# An antibody interface with ribosomal protein eL31

The target is eL31, a protein of the large ribosomal subunit, from an unclassified Candidatus Bathyarchaeota archaeon. Its site spans a helix with exposed aromatic residues, a positively charged loop and the strand that follows.

Target sequence: MSGEETSEERVITINLKRIWEYSGRVRAPKAVRFVREQAARHLKTNPENVKIDEELNRYIWSRGLKHPPRKVRVKAERTEEDMYVLKLAG

The binder is an antibody Fv with a heavy chain (HC) and a light chain (LC), each numbered sequentially rather than by an antibody scheme.

Starting design: VH: EVQLVQSGAEVKKPGASVKVSCKASGYTIDYQGTHWVRQAPGQGLEWIGGIIPKPRITKYRQKFQGRVTMTADTSTSTVYMELSSLRSEDTAVYYCARFGDDDDDDDPVLGFDVWGQGTLVTVSS VL: DVQVTQSPSSLSASVGDRVTITCRSSQSVDPDNGYNTLSWYLHKPGKAPQLLIYEISNRASGVPDRFSGSGSGTDFTLTISSLQPEDFATYYCMQEYAFTATFGQGTKVEIK

Computed backbone of the complex, before any changes:
């Protein structure tokens, strides 16, 4: 991967079907964590360096605790060398 | 029995605020979306916003941003909507509604399946 | 911002008629993502709205089978196969996406 200066946002599709294997009582928070972890893997950074923006968090939670989306498309915006904010790509 | 019961009708002057309550029974509000929808006389249904009490997620329609605040008291199973700087155009029936059931299945009802009875707010000078 | 437009704004029909109401959204409902939903409501004066159809085509509990929903992408339809006297009401479609709900402007159905 070249340096940061690319102007185009990278879209990442994250499959959340595995989250539905867990008890409903934990699904939405596990989905948020899983999104951060999968994005961090794609971006070659630590999950601690990946933030979820408010709209993406609302999207994951919009159907309540037990019913997160089965997948989500996100776009990562680099804020510093190893730091990213994830936004909903639609 | 799943039920939403709202506070009674209000009469307000322009510039005042109103706070409408919505008490849930038969389910927990903590992790579900409770939304507010209004209908002014002669108008259609208009979404105002919603709240999930935990982890405390709110979203308001842009035209109400800055004038509306939604809160919840999970110990009393009650959601509140406060609308400030009232105008005559805010005269409407205000409804609370649950989005989606909270059943522990993988095929939920994805819509406003339970509604409060409505609260008339009249703003007149 | 999602925009939802219904057609027609009003209609008159006789008991037994087939009635079709359309709903058009500026944002596609993508069944592969499952991220947004399209639902239909009935609203009578003095009563709370009532859910008729959720996720495009699923009838809510207790809704008669003369009501059906269909559509995909941006275009959706509510059909009443044989209009009954109690079906006089205003009908709304609504799209939910990312914790945001958008109602159509409504269709008033009057019985002749």
């Amino acid at each position: 991967m070249s340096g940061e200066e690319t102007s185009e946002e990278r879209v990442i599709t994250i499959n959340l079907k595995r989250i539905w294997e867990y008890s409903g009582r934990v699904r939405a928070p596990k989905a948020v964590r899983f999104v951060r972890e999968q994005a961090a893997r794609h971006l070659k950074t630590n999950p601690e360096n990946v933030k979820i923006d408010e709209e993406l968090n609302r999207y994951i939670w919009s159907r309540g605790l037990k019913h997160p989306p089965r997948k989500v498309r996100v776009k990562a915006e680099r804020t510093e060398e190893d730091m990213y904010v994830l936004k909903l790509a639609g | 029995e799943v039920q939403l019961v709202q506070s009674g009708a209000e009469v307000k002057k322009p510039g005042a605020s109103v706070k409408v309550s919505c008490k849930a029974s038969g389910y927990t509000i903590d992790y579900q979306g409770t939304h507010w929808v209004r209908q002014a006389p002669g108008q259609g249904l208009e979404w105002i916003g919603g709240i999930i009490p935990k982890p405390r997620i709110t979203k308001y329609r842009q035209k109400f941003q800055g004038r509306v605040t939604m809160t919840a008291d999970t110990s009393t199973s009650t959601v509140y909507m406060e609308l400030s700087s009232l105008r005559s155009e805010d005269t409407a029936v205000y409804y609370c509604a649950r989005f989606g059931d909270d059943d522990d299945d993988d095929d939920p009802v994805l819509g406003f399946d339970v509604w409060g009875q409505g609260t008339l707010v009249t703003v007149s000078s | 911002d999602v925009q939802v437009t219904q057609s027609p704004s009003s209609l008159s029909a006789s008991v037994g008629d087939r009635v079709t109401i359309t709903c058009r959204s500026s944002q596609s409902v993508d069944p592969d993502n499952g991220y947004n939903t399209l639902s239909w409501y009935l609203h009578k004066p003095g009563k709370a709205p009532q859910l008729l159809i959720y996720e495009i085509s699923n009838r809510a509990s207790g809704v008669p089978d003369r009501f059906s929903g269909s559509g995909s992408g941006t275009d959706f339809t509510l059909t009443i196969s044989s209009l009954q006297p109690e079906d006089f009401a205003t009908y709304y479609c609504m799209q939910e996406y990312a914790f945001t709900a958008t109602f159509g402007q409504g269709t008033k159905v009057e019985i002749k």

Initially, HC covers target Trp61 and LC covers target Tyr59, while both reach the basic loop. All structures and binding outcomes here are predictions, with no affinity measurements behind them. Each trial is compared with the parent, the best design so far.

## The strand and the helix

Trial 1 makes LC Asp32Leu in CDR-L1, where the aspartate only grazes target Arg70 and Lys71. The variant is expected to be a stronger binder and becomes the parent. Leucine lies against target Lys71, Val72 and Arg73. Lysine and arginine have long hydrocarbon stems, which probably offer more to a nonpolar neighbour than their charges offer to a poorly placed carboxylate.

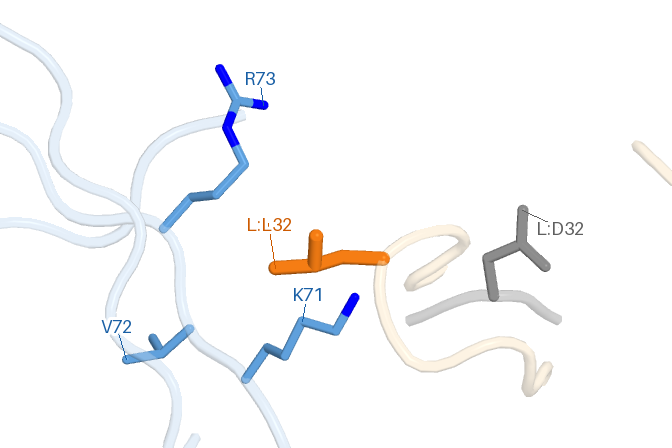
LC Asp32Leu near target Lys71, Val72 and Arg73, with the old binder overlaid on the new pose, the old side chain gray, the new orange and target residues blue. Throughout, dashed lines are the polar contacts of just the one model drawn; the text counts only contacts that most of the models share.

Trial 2 makes LC Phe99Met, replacing a CDR-L3 ring that rests on target Arg58 and Ser62. A weaker binder is expected, so the parent stays. Methionine keeps Ser62 but loses Arg58, suggesting that in this background the flexible chain covers the helix less well.

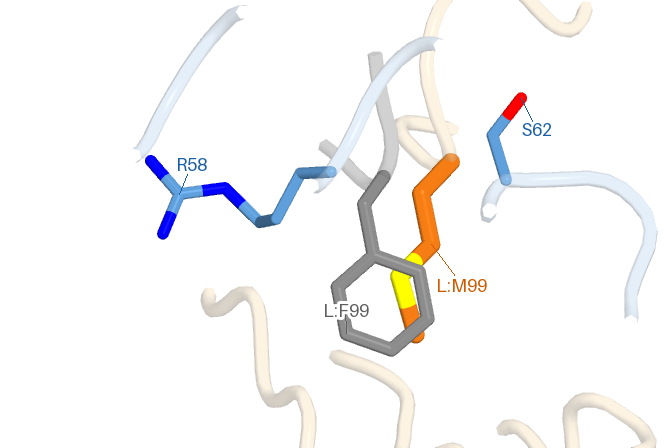
LC Phe99Met beside target Arg58 and Ser62.

## Around the basic loop

Trial 3 combines HC Leu110Phe, LC Glu96Asp and LC Phe99Met. On the target, the leucine touches Arg63, the glutamate brushes Ser62, and the phenylalanine meets Arg58 and Ser62. This combination is expected to be a stronger binder, and all three mutations carry forward.

HC Phe110 reaches target His67 as well as Arg63, LC Met99 now holds both helix contacts, and LC Asp96 has no lasting partner. An aromatic face suits arginine and histidine, making HC Phe110 a plausible contributor, though its effect is not isolated. A mutation that is unfavorable alone can evidently belong to a favorable set.

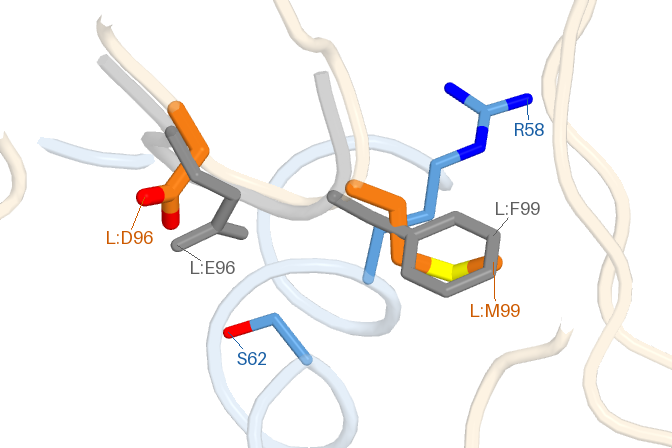
LC Phe99Met and Glu96Asp with target Arg58 and Ser62.

Trial 4 introduces HC Thr58Ile, HC Lys59Arg and LC Tyr35Ile. The threonine backbone hydrogen-bonds to target Arg58, which also adjoins the lysine. The tyrosine contacts target Tyr59, Arg63, Pro68 and Pro69 and bonds to the loop backbone. The result is expected to be a much weaker binder and is dropped. LC Ile35 retains only target Tyr59 and Pro69, HC Ile58 loses the backbone bond, and HC Arg59 leaves like charges together. Lost packing and hydrogen bonds may both contribute.

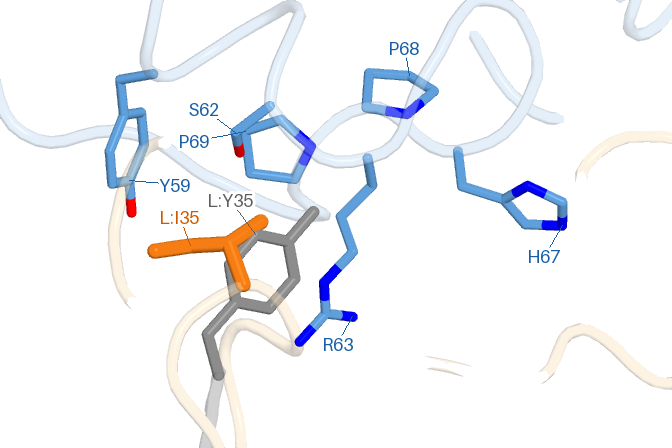
LC Tyr35Ile among target Tyr59, Arg63, His67, Pro68 and Pro69.

Trial 5 makes HC Gly33Arg, Arg56Gly and Asp102Gly. Only the aspartate has persistent contacts, along target Gly64 to His67. The expectation is a stronger binder, and this becomes the parent.

HC Arg33 packs against target Ser62 and bonds to its backbone, while HC Gly56 remains out of contact. HC Gly102 gives up the aspartate's bonds, but the neighbouring HC Asp103 backbone gains one to target Lys66. LC Asn33 and Thr37 gain bonds to target Arg70 and Arg63, respectively. The arginine's reach and a more flexible CDR-H3 may both help.

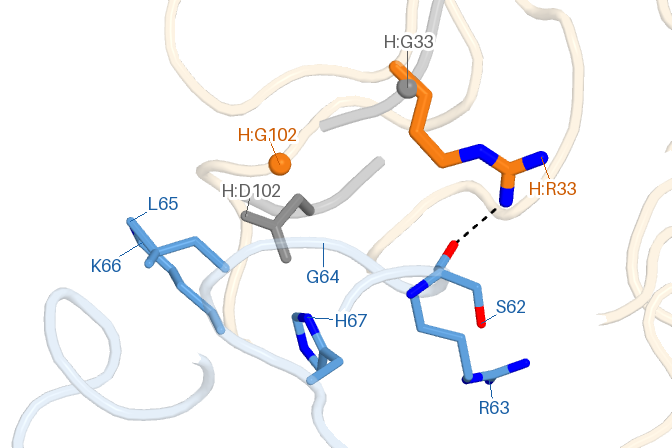
HC Asp102Gly and Gly33Arg along target Ser62 through His67.

## The aromatic patches and their borders

Trial 6 tests LC Tyr97Leu, at a ring lying against target Tyr59 and Leu88. It is expected to be a much weaker binder and is not kept. Leucine makes no stable contact, and LC Asp30 also lets go of target Tyr59. Hydrophobicity alone seems insufficient without the ring's length and flat shape.

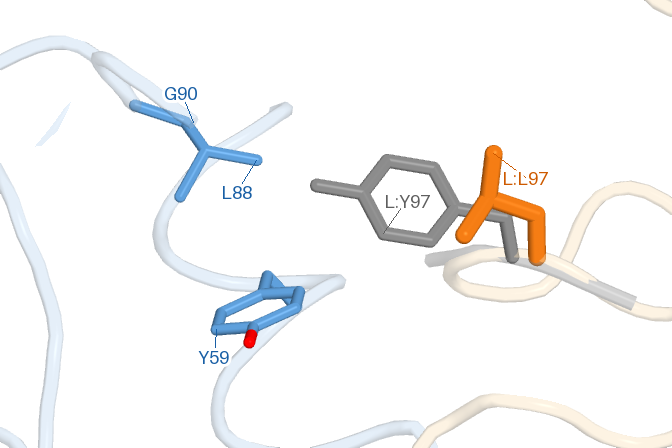
LC Tyr97Leu with target Tyr59, Leu88 and Gly90.

Trial 7 tests HC Tyr31Trp in CDR-H1, where tyrosine touches target Trp61 and Leu65. The mutation is expected to give a weaker binder, so tyrosine stays. The larger ring finds no additional partner, and LC Thr37 loses its bond to target Arg63. The local contacts do not explain the outcome.

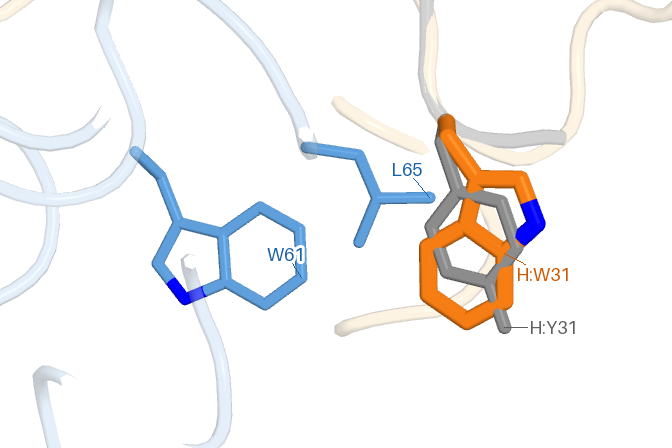
HC Tyr31Trp beside target Trp61 and Leu65.

Trial 8 combines HC Pro55Thr, LC Tyr35Phe and LC Glu55Phe. On the target, the proline meets Trp61, the tyrosine meets Arg63 and Pro69, and the glutamate forms a salt bridge with Arg63. A much weaker binder is expected, and the parent stands. The variant cannot be placed reliably, so its contacts are unknown. Removing a rigid ring, a hydroxyl or a complementary charge could each be costly.

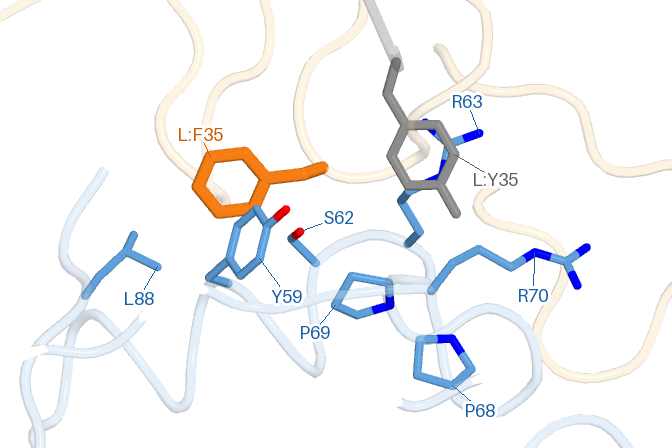
LC Tyr35Phe overlaid on the parent's pose, near target Tyr59, Arg63 and Pro69.

Trial 9 makes HC Phe110Glu, LC Asn33Asp and LC Ala98Ile. The phenylalanine covers target Arg63 and His67, and the alanine touches target Tyr59. The asparagine contacts target Pro69 and hydrogen-bonds to Tyr59 and the backbone of Arg70 and Lys71. This set, expected to be a much weaker binder, is discarded.

HC Glu110 forms a salt bridge with target Arg63 and LC Ile98 adds target Arg58, but LC Asp33 only skims target Tyr59. Aspartate lacks the amide that donates hydrogen bonds to backbone carbonyls, which may be one reason added negative charge does not pay on this basic surface.

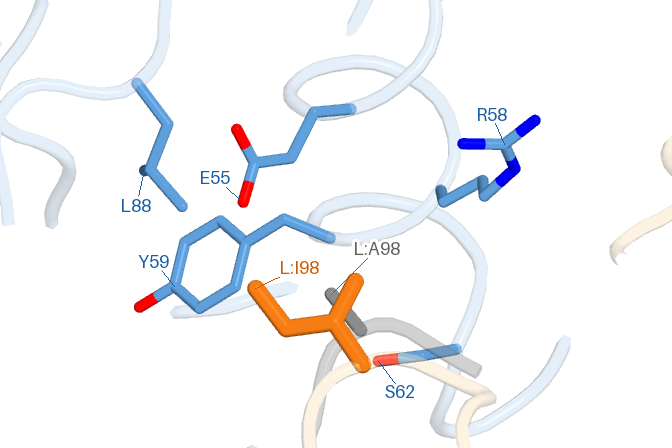
LC Ala98Ile near target Glu55, Arg58 and Tyr59.

Trial 10 brings HC Thr58Arg, LC Ala98Ser and LC Met99Val. The threonine backbone bonds to target Arg58, the alanine touches target Tyr59, and the methionine spans target Arg58 and Ser62. The parent is retained, since the variant is expected to be a far weaker binder. No dependable pose emerges. Charge repulsion or poorer packing along the helix are possible causes.

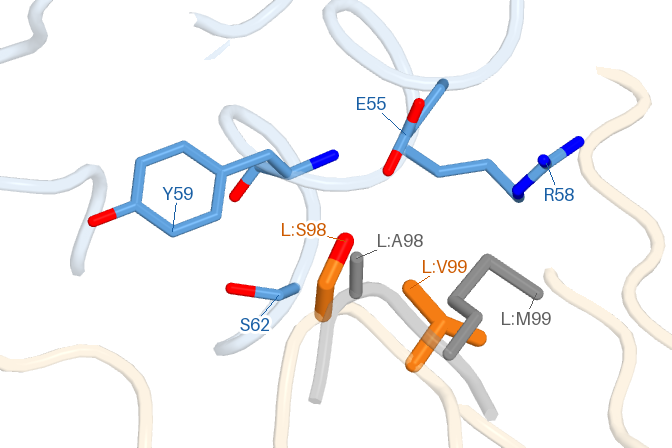
LC Ala98Ser and Met99Val with target Glu55, Arg58, Tyr59 and Ser62.

## CDR-L1 and CDR-H2

Trial 11 combines HC Thr28Asn, LC Asn33Ser and LC Ala98Ile. The threonine has no regular partner, the asparagine links target Tyr59 to the Arg70 and Lys71 backbone, and the alanine adjoins Tyr59. The variant is expected to be a much weaker binder and is set aside.

The pose shifts, and neither HC Asn28 nor LC Ser33 holds a contact. LC Ile98 reaches target Glu55, Arg58 and Tyr59, yet LC Asp30 and Leu32 lose contacts. As in trial 9, extra bulk against the helix and loss of the amide may together dislodge CDR-L1.

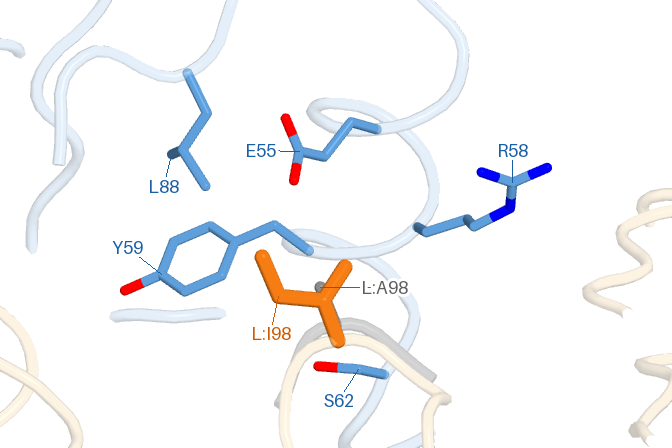
LC Ala98Ile amid target Glu55, Arg58, Tyr59, Ser62 and Leu88.

Trial 12 makes LC Asp30Gly, Asn33Ser and Tyr35Val. Both aspartate and asparagine bond to target Tyr59, and the tyrosine lies on target Arg63 and Pro69. These mutations are expected to yield a weaker binder and are not adopted. LC Gly30 loses contact, the LC Ser33 backbone bonds to target Arg63, and LC Val35 touches target Tyr59 and Arg63. LC Leu32 loses all its strand packing, suggesting that it depends on its neighbours for placement.

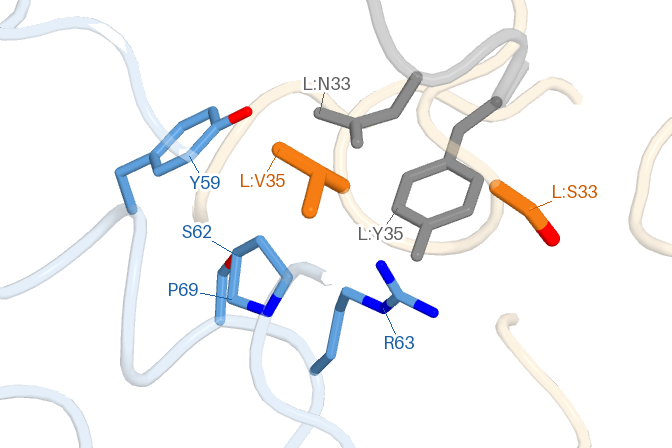
LC Tyr35Val and Asn33Ser near target Tyr59, Arg63 and Pro69, with the old binder overlaid on the new pose.

Trial 13 makes LC Asn33Glu alone, replacing the amide between target Tyr59 and the Arg70 and Lys71 backbone. A weaker binder is expected, so asparagine remains. Glutamate bonds to Tyr59 through its own backbone but loses the other links. Its side chain is longer and cannot donate hydrogen bonds when charged, which probably suits this niche poorly.

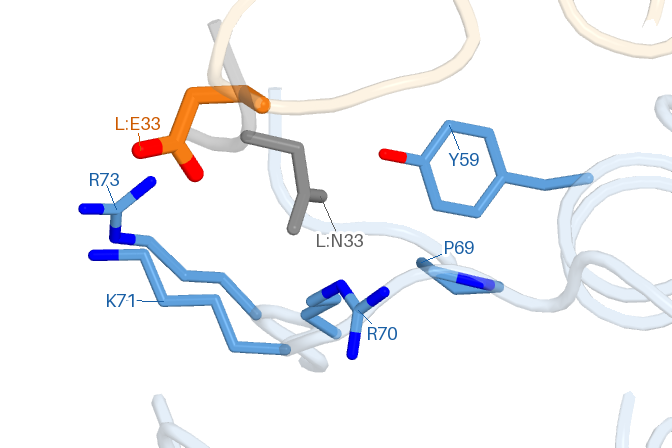
LC Asn33Glu with target Tyr59, Pro69, Arg70 and Lys71.

Trial 14 makes HC Thr58Pro, where the CDR-H2 backbone bonds to target Arg58. This single change is expected to produce a much weaker binder and is rejected. Proline scarcely reaches Arg58, and the bond disappears, as it does with isoleucine in trial 4. Threonine may support a local backbone shape that proline, with its constrained ring and missing amide hydrogen, cannot keep.

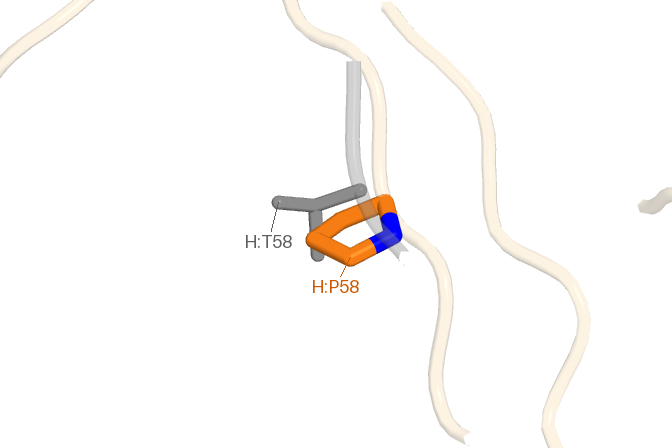
HC Thr58Pro, with no target residue near enough to be drawn.

Trial 15 tests LC Asn33Trp, again at the amide bridging target Tyr59 and the nearby backbone. The expectation is a much weaker binder, leaving the parent unchanged. Tryptophan rests on target Lys71 and Arg73 without the hydrogen bonds, while LC Asp30 loses target Tyr59 and LC Leu32 loses target Lys71. A large surface apparently cannot replace a compact, well-placed polar group.

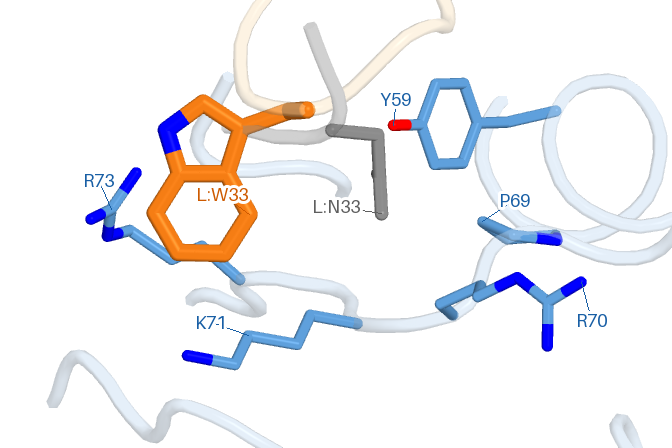
LC Asn33Trp near target Tyr59, Lys71 and Arg73.

## CDR-H3 and the charged contacts

Trial 16 combines HC Ile57Val, Asp103Tyr and Phe110Gln. On the target, the isoleucine touches Trp61, the aspartate forms a salt bridge with Lys66, and the phenylalanine covers Arg63 and His67. The result is expected to be a far weaker binder and is dropped. Valine touches target Arg58 and Trp61, tyrosine meets Lys66 without pairing its charge, and glutamine keeps only Arg63. The lost salt bridge and His67 packing are plausible costs, though they cannot be separated.

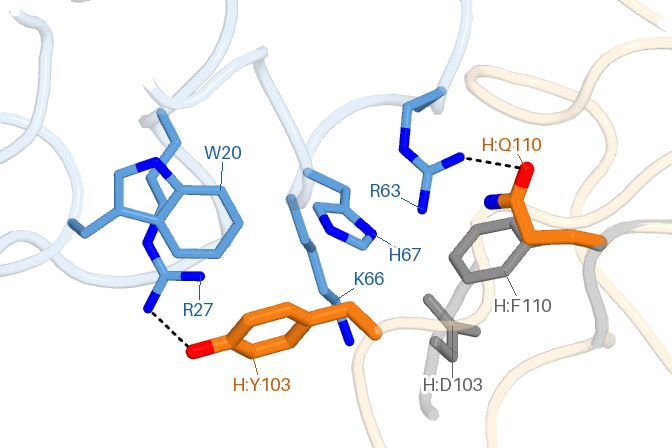
HC Asp103Tyr and Phe110Gln near target Arg63, Lys66 and His67, with the old binder overlaid on the new pose.

Trial 17 makes HC Phe99Tyr, LC Glu55Arg and LC Tyr97Phe. The phenylalanine grazes target Ser62, the glutamate pairs with target Arg63, and the tyrosine contacts target Tyr59 and Leu88. The variant is expected to be a weaker binder, and the parent stays. Both aromatic replacements preserve their contacts, whereas LC Arg55 has none. The charge reversal is the likeliest cause, even though LC Asp30 picks up a salt bridge with target Arg63.

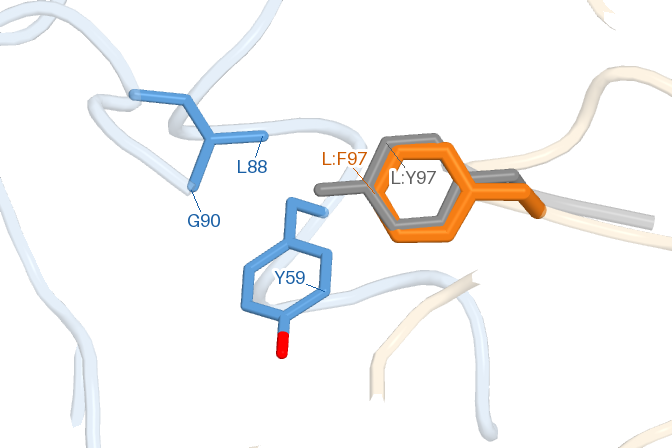
LC Tyr97Phe beside target Tyr59, Leu88 and Gly90.

## The whole interface

The best design is that of trial 5, expected to be a much stronger binder than the start, with a confidently predicted interface. It carries HC Gly33Arg, Arg56Gly, Asp102Gly and Leu110Phe, with LC Asp32Leu, Glu96Asp and Phe99Met.

Final design: VH: EVQLVQSGAEVKKPGASVKVSCKASGYTIDYQRTHWVRQAPGQGLEWIGGIIPKPGITKYRQKFQGRVTMTADTSTSTVYMELSSLRSEDTAVYYCARFGDGDDDDDPVFGFDVWGQGTLVTVSS VL: DVQVTQSPSSLSASVGDRVTITCRSSQSVDPLNGYNTLSWYLHKPGKAPQLLIYEISNRASGVPDRFSGSGSGTDFTLTISSLQPEDFATYYCMQDYAMTATFGQGTKVEIK

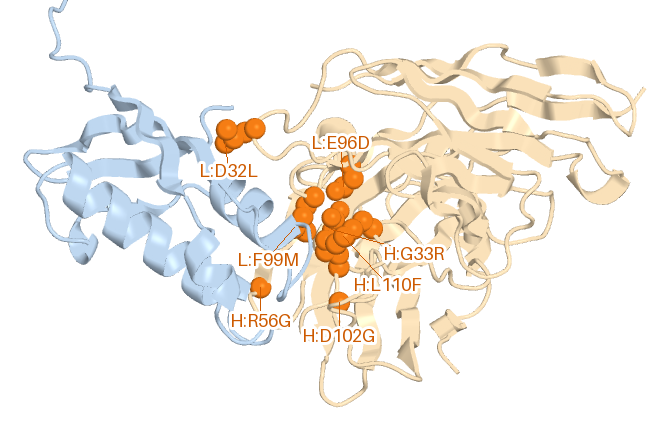
The final complex, with the target pale blue, the binder pale orange and side chains that differ from the start as orange spheres.

Single mutations give the clearest guidance. The predictions favor a nonpolar leucine at LC 32 against the target strand, a small amide at LC 33 for hydrogen bonding, an aromatic ring at LC 97 against target Tyr59 and Leu88, and threonine at HC 58. Beside target Trp61, they prefer tyrosine to tryptophan at HC 31.

On the less certain evidence of combined mutations, they favor aromatics at HC 110 and LC 35 around the basic loop, arginine at HC 33 reaching target Ser62, and acids at LC 55 and HC 103 paired with target Arg63 and Lys66. They disfavor disturbing the CDR-L1 hydrogen bonds, placing proline at HC 58, removing those salt bridges, and adding acids simply because the target is basic.